# Tuning a minibinder against a Rieske protein

The target is a Rieske (2Fe-2S) protein from Microvenator marinus, or possibly one domain of it.

Target sequence: MDVDSEHTFYKVCREEEIQENEGKLVHAGTKKLALFLVEGQYYCIQNFCPHAGGFLALGPVEGFIVRCPRHAWGFDMRSGACKTNPRYEANCYPVKTQDGEIWVGLPNSTDPL

The starting design is a minibinder of 69 residues: GPLSYEEARRIVDERMPFLPLPERERLTRIIRLYSGGRLDREDAQERAFEIMGPADDYYMPEFMRILNQ

Computed backbone of the complex, before any changes:
Amino acid sequence: MDVDSEHTFYKVCREEEIQENEGKLVHAGTKKLALFLVEGQYYCIQNFCPHAGGFLALGPVEGFIVRCPRHAWGFDMRSGACKTNPRYEANCYPVKTQDGEIWVGLPNSTDPL
Amino acid sequence: GPLSYEEARRIVDERMPFLPLPERERLTRIIRLYSGGRLDREDAQERAFEIMGPADDYYMPEFMRILNQ
Repeated sequence: MDVDSEHTFYKVCREEEIQENEGKLVHAGTKKLALFLVEGQYYCIQNFCPHAGGFLALGPVEGFIVRCPRHAWGFDMRSGACKTNPRYEANCYPVKTQDGEIWVGLPNSTDPL
Repeated sequence: GPLSYEEARRIVDERMPFLPLPERERLTRIIRLYSGGRLDREDAQERAFEIMGPADDYYMPEFMRILNQ
């Protein structure tokens, strides 16, 4: 666990555990998140689809879009924007790598809402 | 701003009239916390799963529609 002024970073897996164009269910603290590797970059969004809770980590990836396996709603993993209905979005989380490990940041709990 | 109990309950009753009353009361409280900034959308969704189940295709889409208004 690594903490800065805005985020607490959790080690979620090793780089070897995820392949290009693949999603992986990971845990940061108690949160389930969807980690992706696309074009050599890591992206992390909420795992539960904002429509009805399908696992985005298990959905097909095409370009930067993941589609929920339950109703095929598409989300851009870079921004969380929903292609299917623009009123919806998925939370995005910062990702960093260090010493072959992938870390995902959750906002610190002291931030005002 | 935050919704009153009556405002949130009216929305739940209109959108989910066949959900049992204890569940409607719990969802009402979640909506109030969300509208008051105490929960974000993802956390509110996770709490609703504890009530309705993550596989629910009946009420979960309606609940999420309320949160995304």

The binder sits on the target with its third helix, its fourth helix and the loop between them. Helix 3 points acidic side chains at the target's Lys31 and rests against Phe48. The loop runs past the target's Arg70 and His71, and helix 4 lies along Pro50, His51, Ala52 and Tyr88.

All structures and binding effects here are computed, and none has been measured. Each trial makes one or more swaps in the reference, the best design so far, and is compared with it.

1. What happens when phenylalanine 49 is changed to glutamate? The binder's Phe49, on helix 3, packs against the target's Phe48 and Gly53. Predicted affinity decreases sharply, and the model finds no convincing placement for the binder. A charged carboxylate is probably costly to bury against an aromatic ring and a glycine.

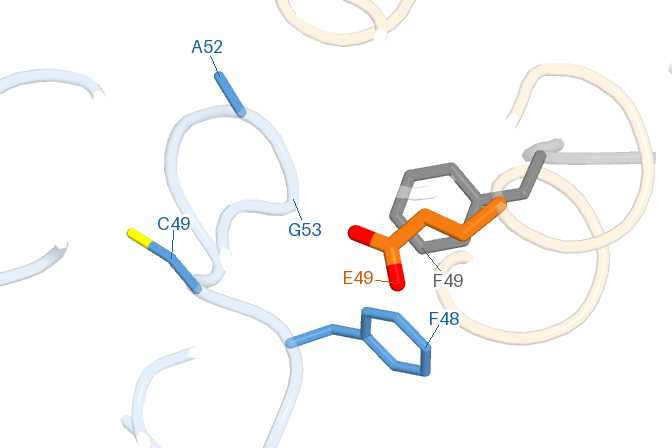
Phenylalanine 49 to glutamate near the target's Phe48, Cys49, Ala52 and Gly53, with the old side chain gray, the new one orange and target residues blue. Here and below, any dashes link polar atoms that lie close in one sampled model; the text counts only contacts that most of the models share.

2. How does phenylalanine 49 to methionine fare? This replaces the same ring, again on the target's Phe48 and Gly53. The design is more likely to bind, by the model, and becomes the reference. Met49 keeps that packing. Elsewhere, binder Gln45 gains a hydrogen bond to target Gln46, the backbone of binder Asp56 bonds to Arg70, and binder Met60 settles on Ala52. A flexible, nonpolar side chain may let its neighbours seat more closely.

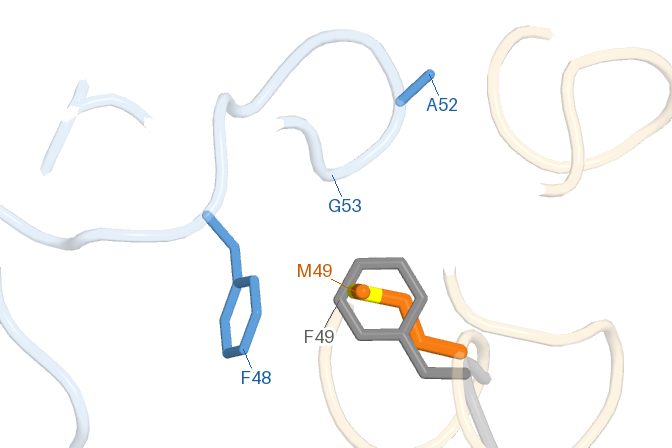
Phenylalanine 49 to methionine, with the target's Phe48, Ala52 and Gly53.

3. What does aspartate 56 to glutamate do? Asp56 lies in the binder's loop and hydrogen-bonds to the target's Arg70 through its backbone. The result is a large predicted loss, with no reliable pose. The charge is unchanged and the contact was a backbone one, so the contacts don't explain it. The shorter aspartate may help shape the loop.

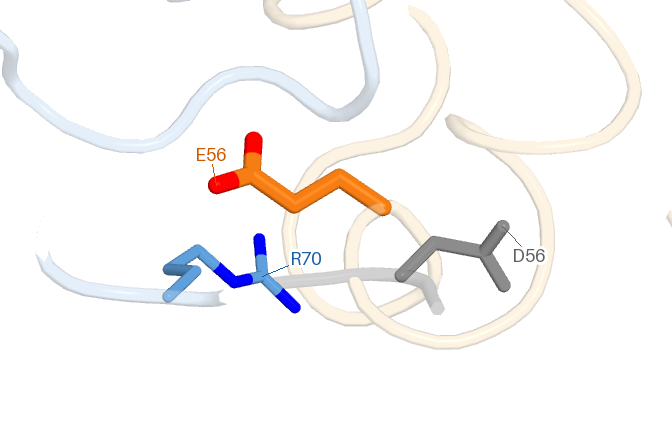
Aspartate 56 to glutamate beside the target's Arg70.

4. What about glutamate 23 to glutamine with methionine 49 to glutamate? Glu23, on helix 2, has no lasting contact with the target, while Met49 rests on the target's Phe48 and Gly53. The pair ranks far lower, and the model cannot place it with confidence. Glutamate at 49 had this effect alone in trial 1, making it the likelier cause.

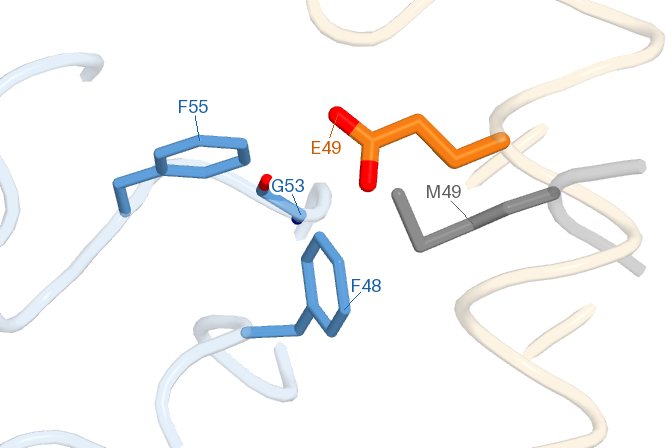
Methionine 49 to glutamate, with the target's Phe48, Gly53 and Phe55.

5. How does the loop respond to aspartate 56 to proline? The original residue offers its backbone to the target's Arg70. Predicted affinity decreases. Pro56 makes no consistent contact, binder Pro54 and Ala55 lose their backbone bonds to Arg70, and binder Asp57 loses its bond to His71. Proline restricts the backbone, so it plausibly bends the whole stretch out of position.

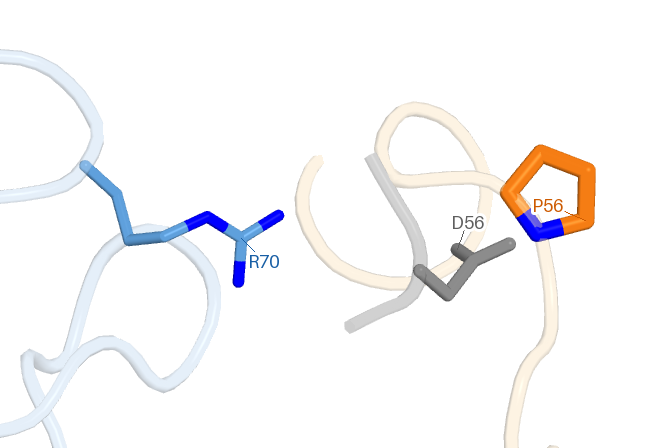
Aspartate 56 to proline, shown with the target's Arg70.

6. What comes of glutamine 45 to alanine plus isoleucine 66 to tyrosine? Gln45, on helix 3, hydrogen-bonds to the target's Gln46 and the backbone of its Cys49. Ile66, on helix 4, has no regular contact with the target. By the model, this variant is much less likely to bind, and its pose is uncertain. Either the change at the interface or a bulky tyrosine disturbing the binder's own fold could be responsible.

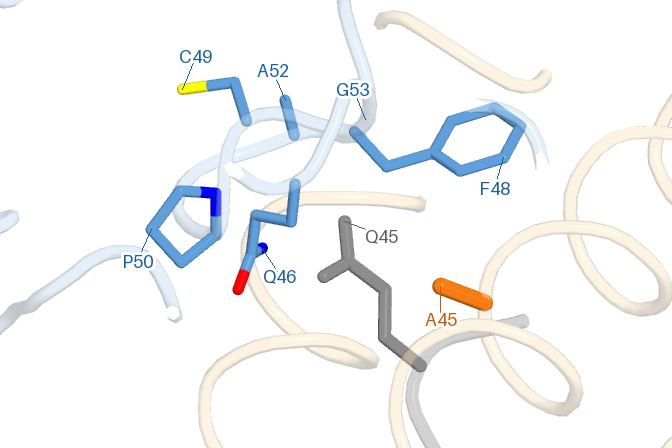
Glutamine 45 to alanine among the target's Gln46, Phe48, Cys49 and Pro50.

7. What follows from methionine 64 to phenylalanine and asparagine 68 to lysine? Both are on helix 4, where Met64 packs on the target's Pro50 and His51, and Asn68 on its Tyr88. The design ranks far lower, without a dependable pose. A rigid ring may fit poorly where methionine could bend, or the lysine may be repelled by the target's nearby Arg87. The trial cannot separate the two.

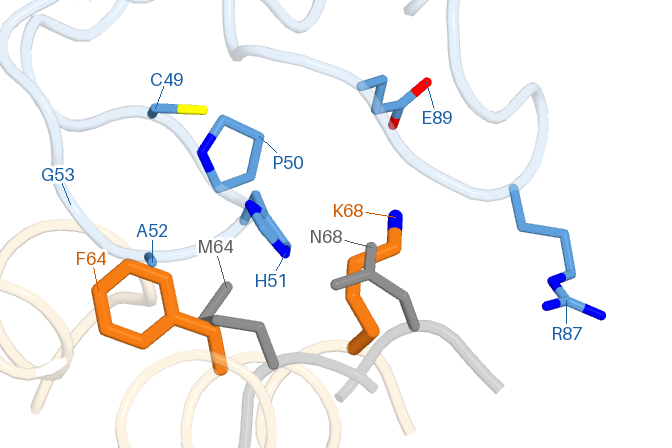
Methionine 64 to phenylalanine and asparagine 68 to lysine, near the target's Pro50, His51 and Arg87.

8. What if helix 4 takes proline 61 to tyrosine and methionine 64 to tyrosine? Pro61 sits on the target's Ala52, and Met64 on Pro50 and His51. The predicted loss is large, and no clear binding position emerges. Two big rings may be more than this closely packed face can hold, though neither is tested alone.

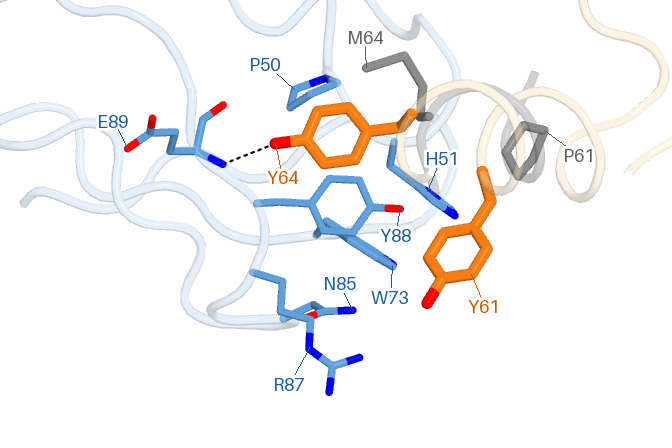
Proline 61 to tyrosine and methionine 64 to tyrosine, with the target's Pro50, His51, Trp73 and Tyr88.

9. What is the effect of glutamate 42 to aspartate with aspartate 43 to asparagine? Both helix 3 residues form salt bridges with the target's Lys31. Glu42 also packs on Gln46 and hydrogen-bonds to Asn91 and Tyr93. Predicted affinity decreases steeply, although much of the network survives. Asp42 still reaches Lys31, Gln46 and Tyr93 but misses Asn91, and Asn43 holds Lys31 with only a hydrogen bond. Shorter reach and less charge may both matter, but the contacts only partly explain so large a drop.

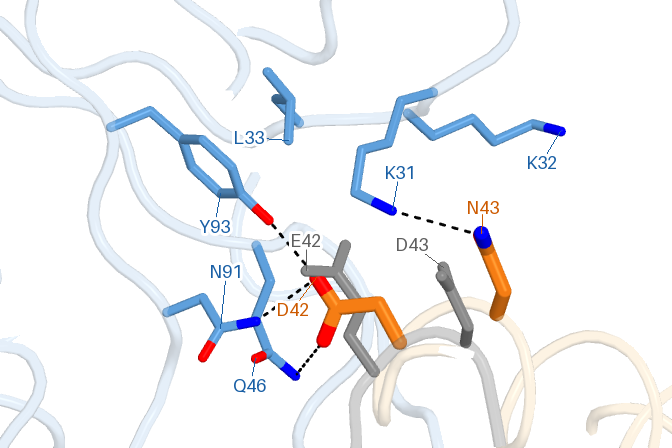
Glutamate 42 to aspartate and aspartate 43 to asparagine, with the target's Lys31, Gln46, Asn91 and Tyr93.

10. How do glutamate 42 to lysine and alanine 55 to serine play out? Glu42 links the target's Lys31, Gln46, Asn91 and Tyr93, while Ala55 bonds to Arg70 through its backbone. The variant is far less likely to bind, by the model, which settles on no pose. Placing a positive charge next to Lys31 is the natural suspect, though the serine may contribute.

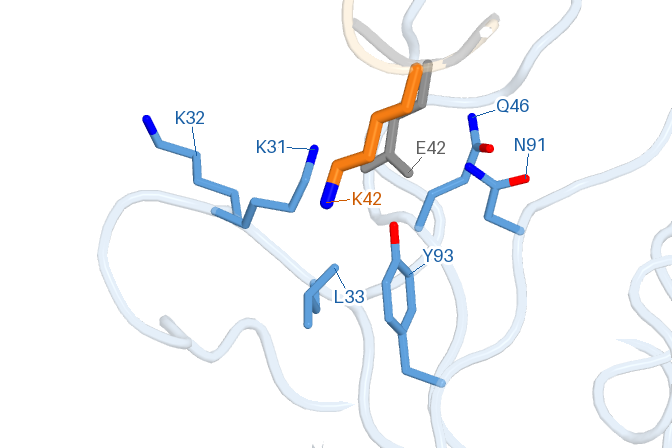
Glutamate 42 to lysine, laid onto the earlier design's pose near the target's Lys31, Gln46, Asn91 and Tyr93.

11. Where do aspartate 43 to asparagine and aspartate 57 to isoleucine lead? Asp43 pairs with the target's Lys31. Asp57, in the loop, forms a salt bridge with Arg70 and a hydrogen bond with His71. Together the swaps bring a heavy predicted loss and leave the placement unresolved. They remove a negative charge opposite each of those basic patches, which probably weakens both ends of the grip.

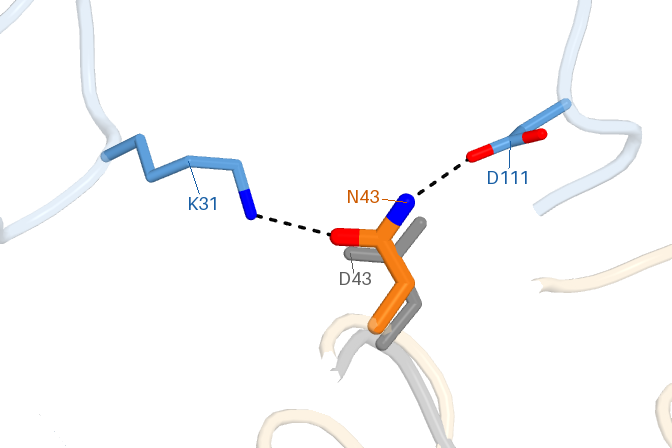
Aspartate 43 to asparagine, with the target's Lys31 and Asp111.

12. What happens with alanine 55 to leucine and aspartate 56 to proline? Both loop residues use their backbones to bond to the target's Arg70. This design ranks lower. Neither new residue stays in contact, binder Pro54 lets go of Arg70, and binder Asp57 loses His71. The pattern matches trial 5, suggesting that proline is enough to cause it and leucine does not repair it.

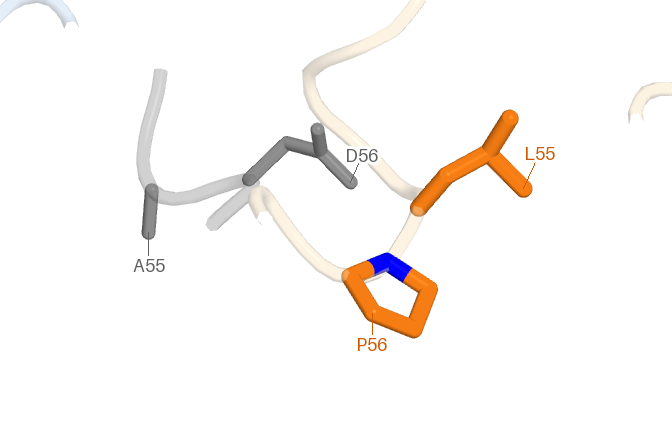
Alanine 55 to leucine and aspartate 56 to proline, with the old binder laid onto the new pose and no target residue close enough to draw.

13. What does methionine 64 to lysine do on its own? Met64 lies against the target's Pro50 and His51. Predicted affinity decreases greatly, and the model offers no trustworthy pose. Lysine is similarly long and flexible, so its charged tip is the likely problem. Alongside trials 7 and 8, this suggests a site suited to a slim, uncharged side chain.

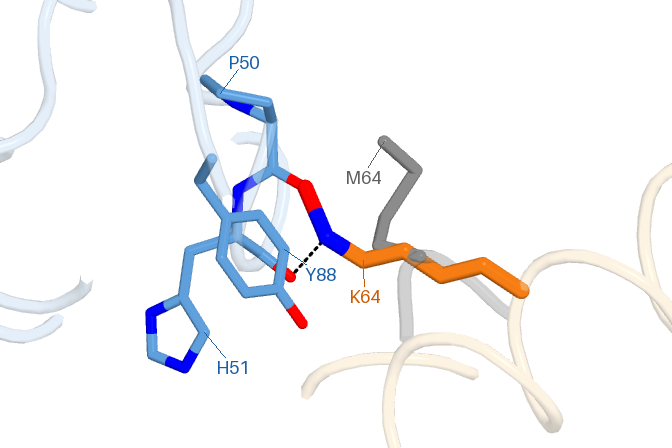
Methionine 64 to lysine beside the target's Pro50, His51 and Tyr88.

14. How does proline 54 to tryptophan compare? Pro54, in the loop, makes a backbone hydrogen bond to the target's Arg70. Predicted affinity is about the same, so the reference stays. Trp54 gives up that bond and packs against the target's Phe48 instead. The new aromatic contact may roughly pay for the lost polar one.

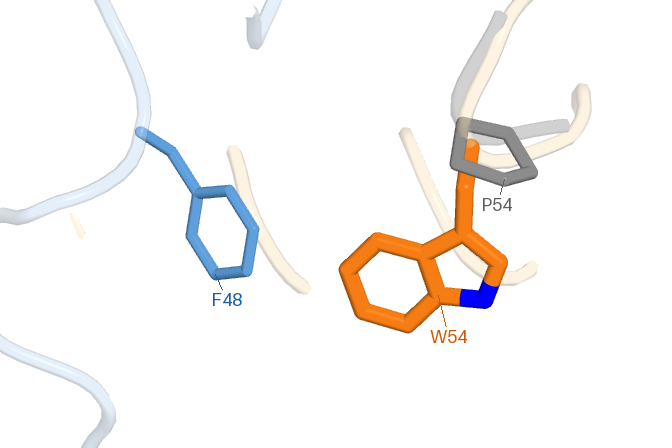
Proline 54 to tryptophan next to the target's Phe48.

15. What about aspartate 40 to glutamate together with proline 61 to alanine? Asp40, just before helix 3, only grazes the target's Asn91 in the reference, and Pro61 packs on Ala52. The outcome is a predicted loss. Glu40 finds no stable partner, and Ala61 merely brushes His51 and Ala52. Binder Asp57 now packs on His71, but Ala55 and Asp56 lose their backbone bonds to Arg70. Proline may help position the preceding loop, though this pair cannot establish that.

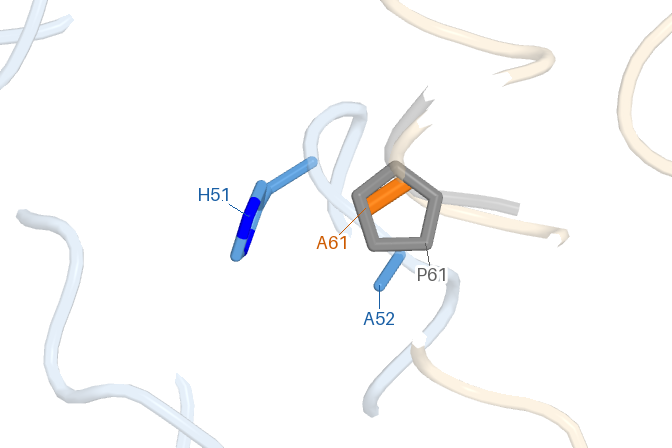
Proline 61 to alanine, with the target's His51 and Ala52.

16. What results from glutamate 42 to lysine with asparagine 68 to histidine? Glu42 engages the target's Lys31, Gln46, Asn91 and Tyr93, and Asn68 rests on Tyr88. The variant ranks much lower and cannot be placed reliably. It shares Lys42 with trial 10, which strengthens the suspicion about charge reversal and reveals little about histidine at 68.

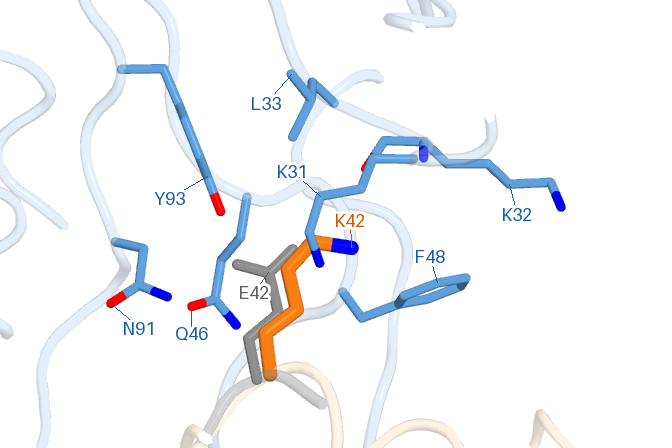
Glutamate 42 to lysine on the earlier design's pose, with the target's Lys31, Gln46, Phe48, Asn91 and Tyr93.

17. How does glutamate 46 to arginine turn out? In the reference, the binder's Glu46 on helix 3 packs on the target's Phe48 and forms a salt bridge with Lys31. By the model, binding becomes far less likely, with no well-defined pose. Arginine probably turns the attraction to Lys31 into repulsion, and it also adds bulk.

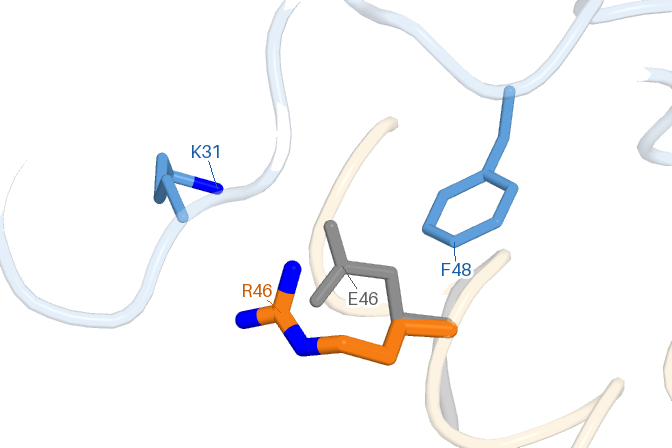
Glutamate 46 to arginine, laid onto the earlier design's pose by the target's Lys31 and Phe48.

18. What do proline 61 to valine and arginine 65 to asparagine bring? On helix 4, Pro61 packs against the target's Ala52, and Arg65 makes only glancing contact with Tyr88. Predicted affinity decreases. Val61 packs on His51, Asn65 hydrogen-bonds to Tyr88, and binder Asp40 bonds to Asn91. However, binder residues 54 to 56 lose their backbone bonds to Arg70. As in trial 15, replacing Pro61 coincides with a looser loop, which may outweigh the new contacts.

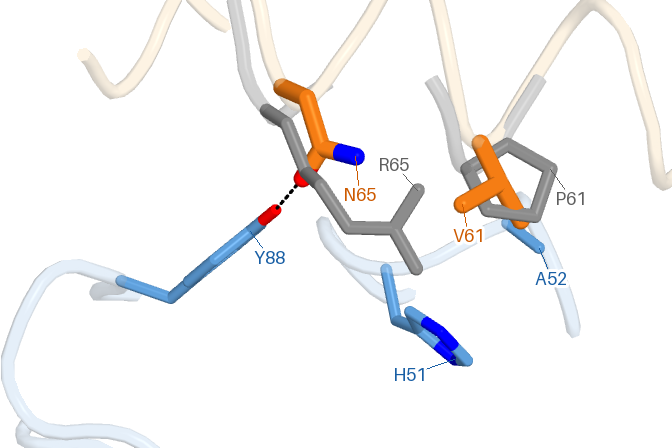
Proline 61 to valine and arginine 65 to asparagine, with the target's His51, Ala52 and Tyr88.

19. What happens with glutamine 45 to glycine and asparagine 68 to isoleucine? Gln45 hydrogen-bonds to the target's Gln46 and the Cys49 backbone, and Asn68 packs on Tyr88. The predicted gain is large, and this design becomes the reference. Gly45 just skims the target's Phe48, while Ile68 packs on both Arg87 and Tyr88. Binder Met60 and Met64 now reach Phe48, and Asp40 bonds to Asn91. Isoleucine may suit the tyrosine ring and the arginine's carbon chain, and glycine may allow a closer approach, but neither can be credited alone. Evidently the hydrogen bonds of Gln45 are dispensable here, so their loss may not explain trial 6.

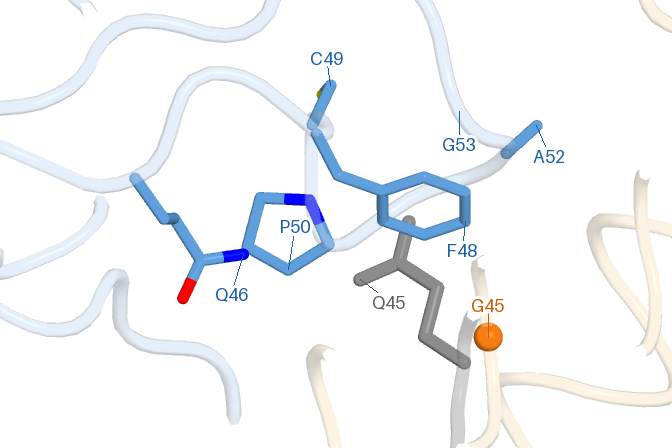
Glutamine 45 to glycine, with the target's Gln46, Phe48, Cys49 and Pro50.

The best design overall comes from trial 19 and carries glutamine 45 to glycine, phenylalanine 49 to methionine and asparagine 68 to isoleucine. It ranks far higher than the start, and the model is confident about its interface.

Final sequence: GPLSYEEARRIVDERMPFLPLPERERLTRIIRLYSGGRLDREDAGERAMEIMGPADDYYMPEFMRILIQ

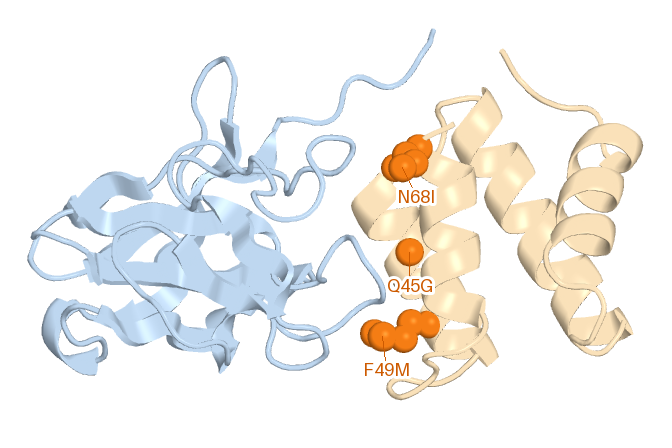
The final complex, with the target pale blue, the binder pale orange and the side chains that differ from the start as orange spheres.

What does this target want from a binder? Around its Lys31, the predictions favor acidic side chains: the binder's Glu42, which also reaches Asn91 and Tyr93, together with Asp43 and Glu46. Every variant with a positive charge at 42 or 46 ranks far lower.

Over the target's Phe48 and Pro50 to Gly53, they favor flexible, nonpolar packing from the binder's Met49, Met60 and Met64. Glutamate at 49 and lysine at 64 are best avoided, and aromatic rings at 64 are suspect, though they were tried only alongside other swaps. Isoleucine at 68, against the target's Arg87 and Tyr88, is favored in combination with glycine at 45.

At the target's Arg70 and His71, the predictions favor a loop that keeps its shape, presenting the backbone of binder residues 54 to 56 and the charge of Asp57. Position 54 tolerates tryptophan, but Asp56 is better left alone, and probably Pro61 too.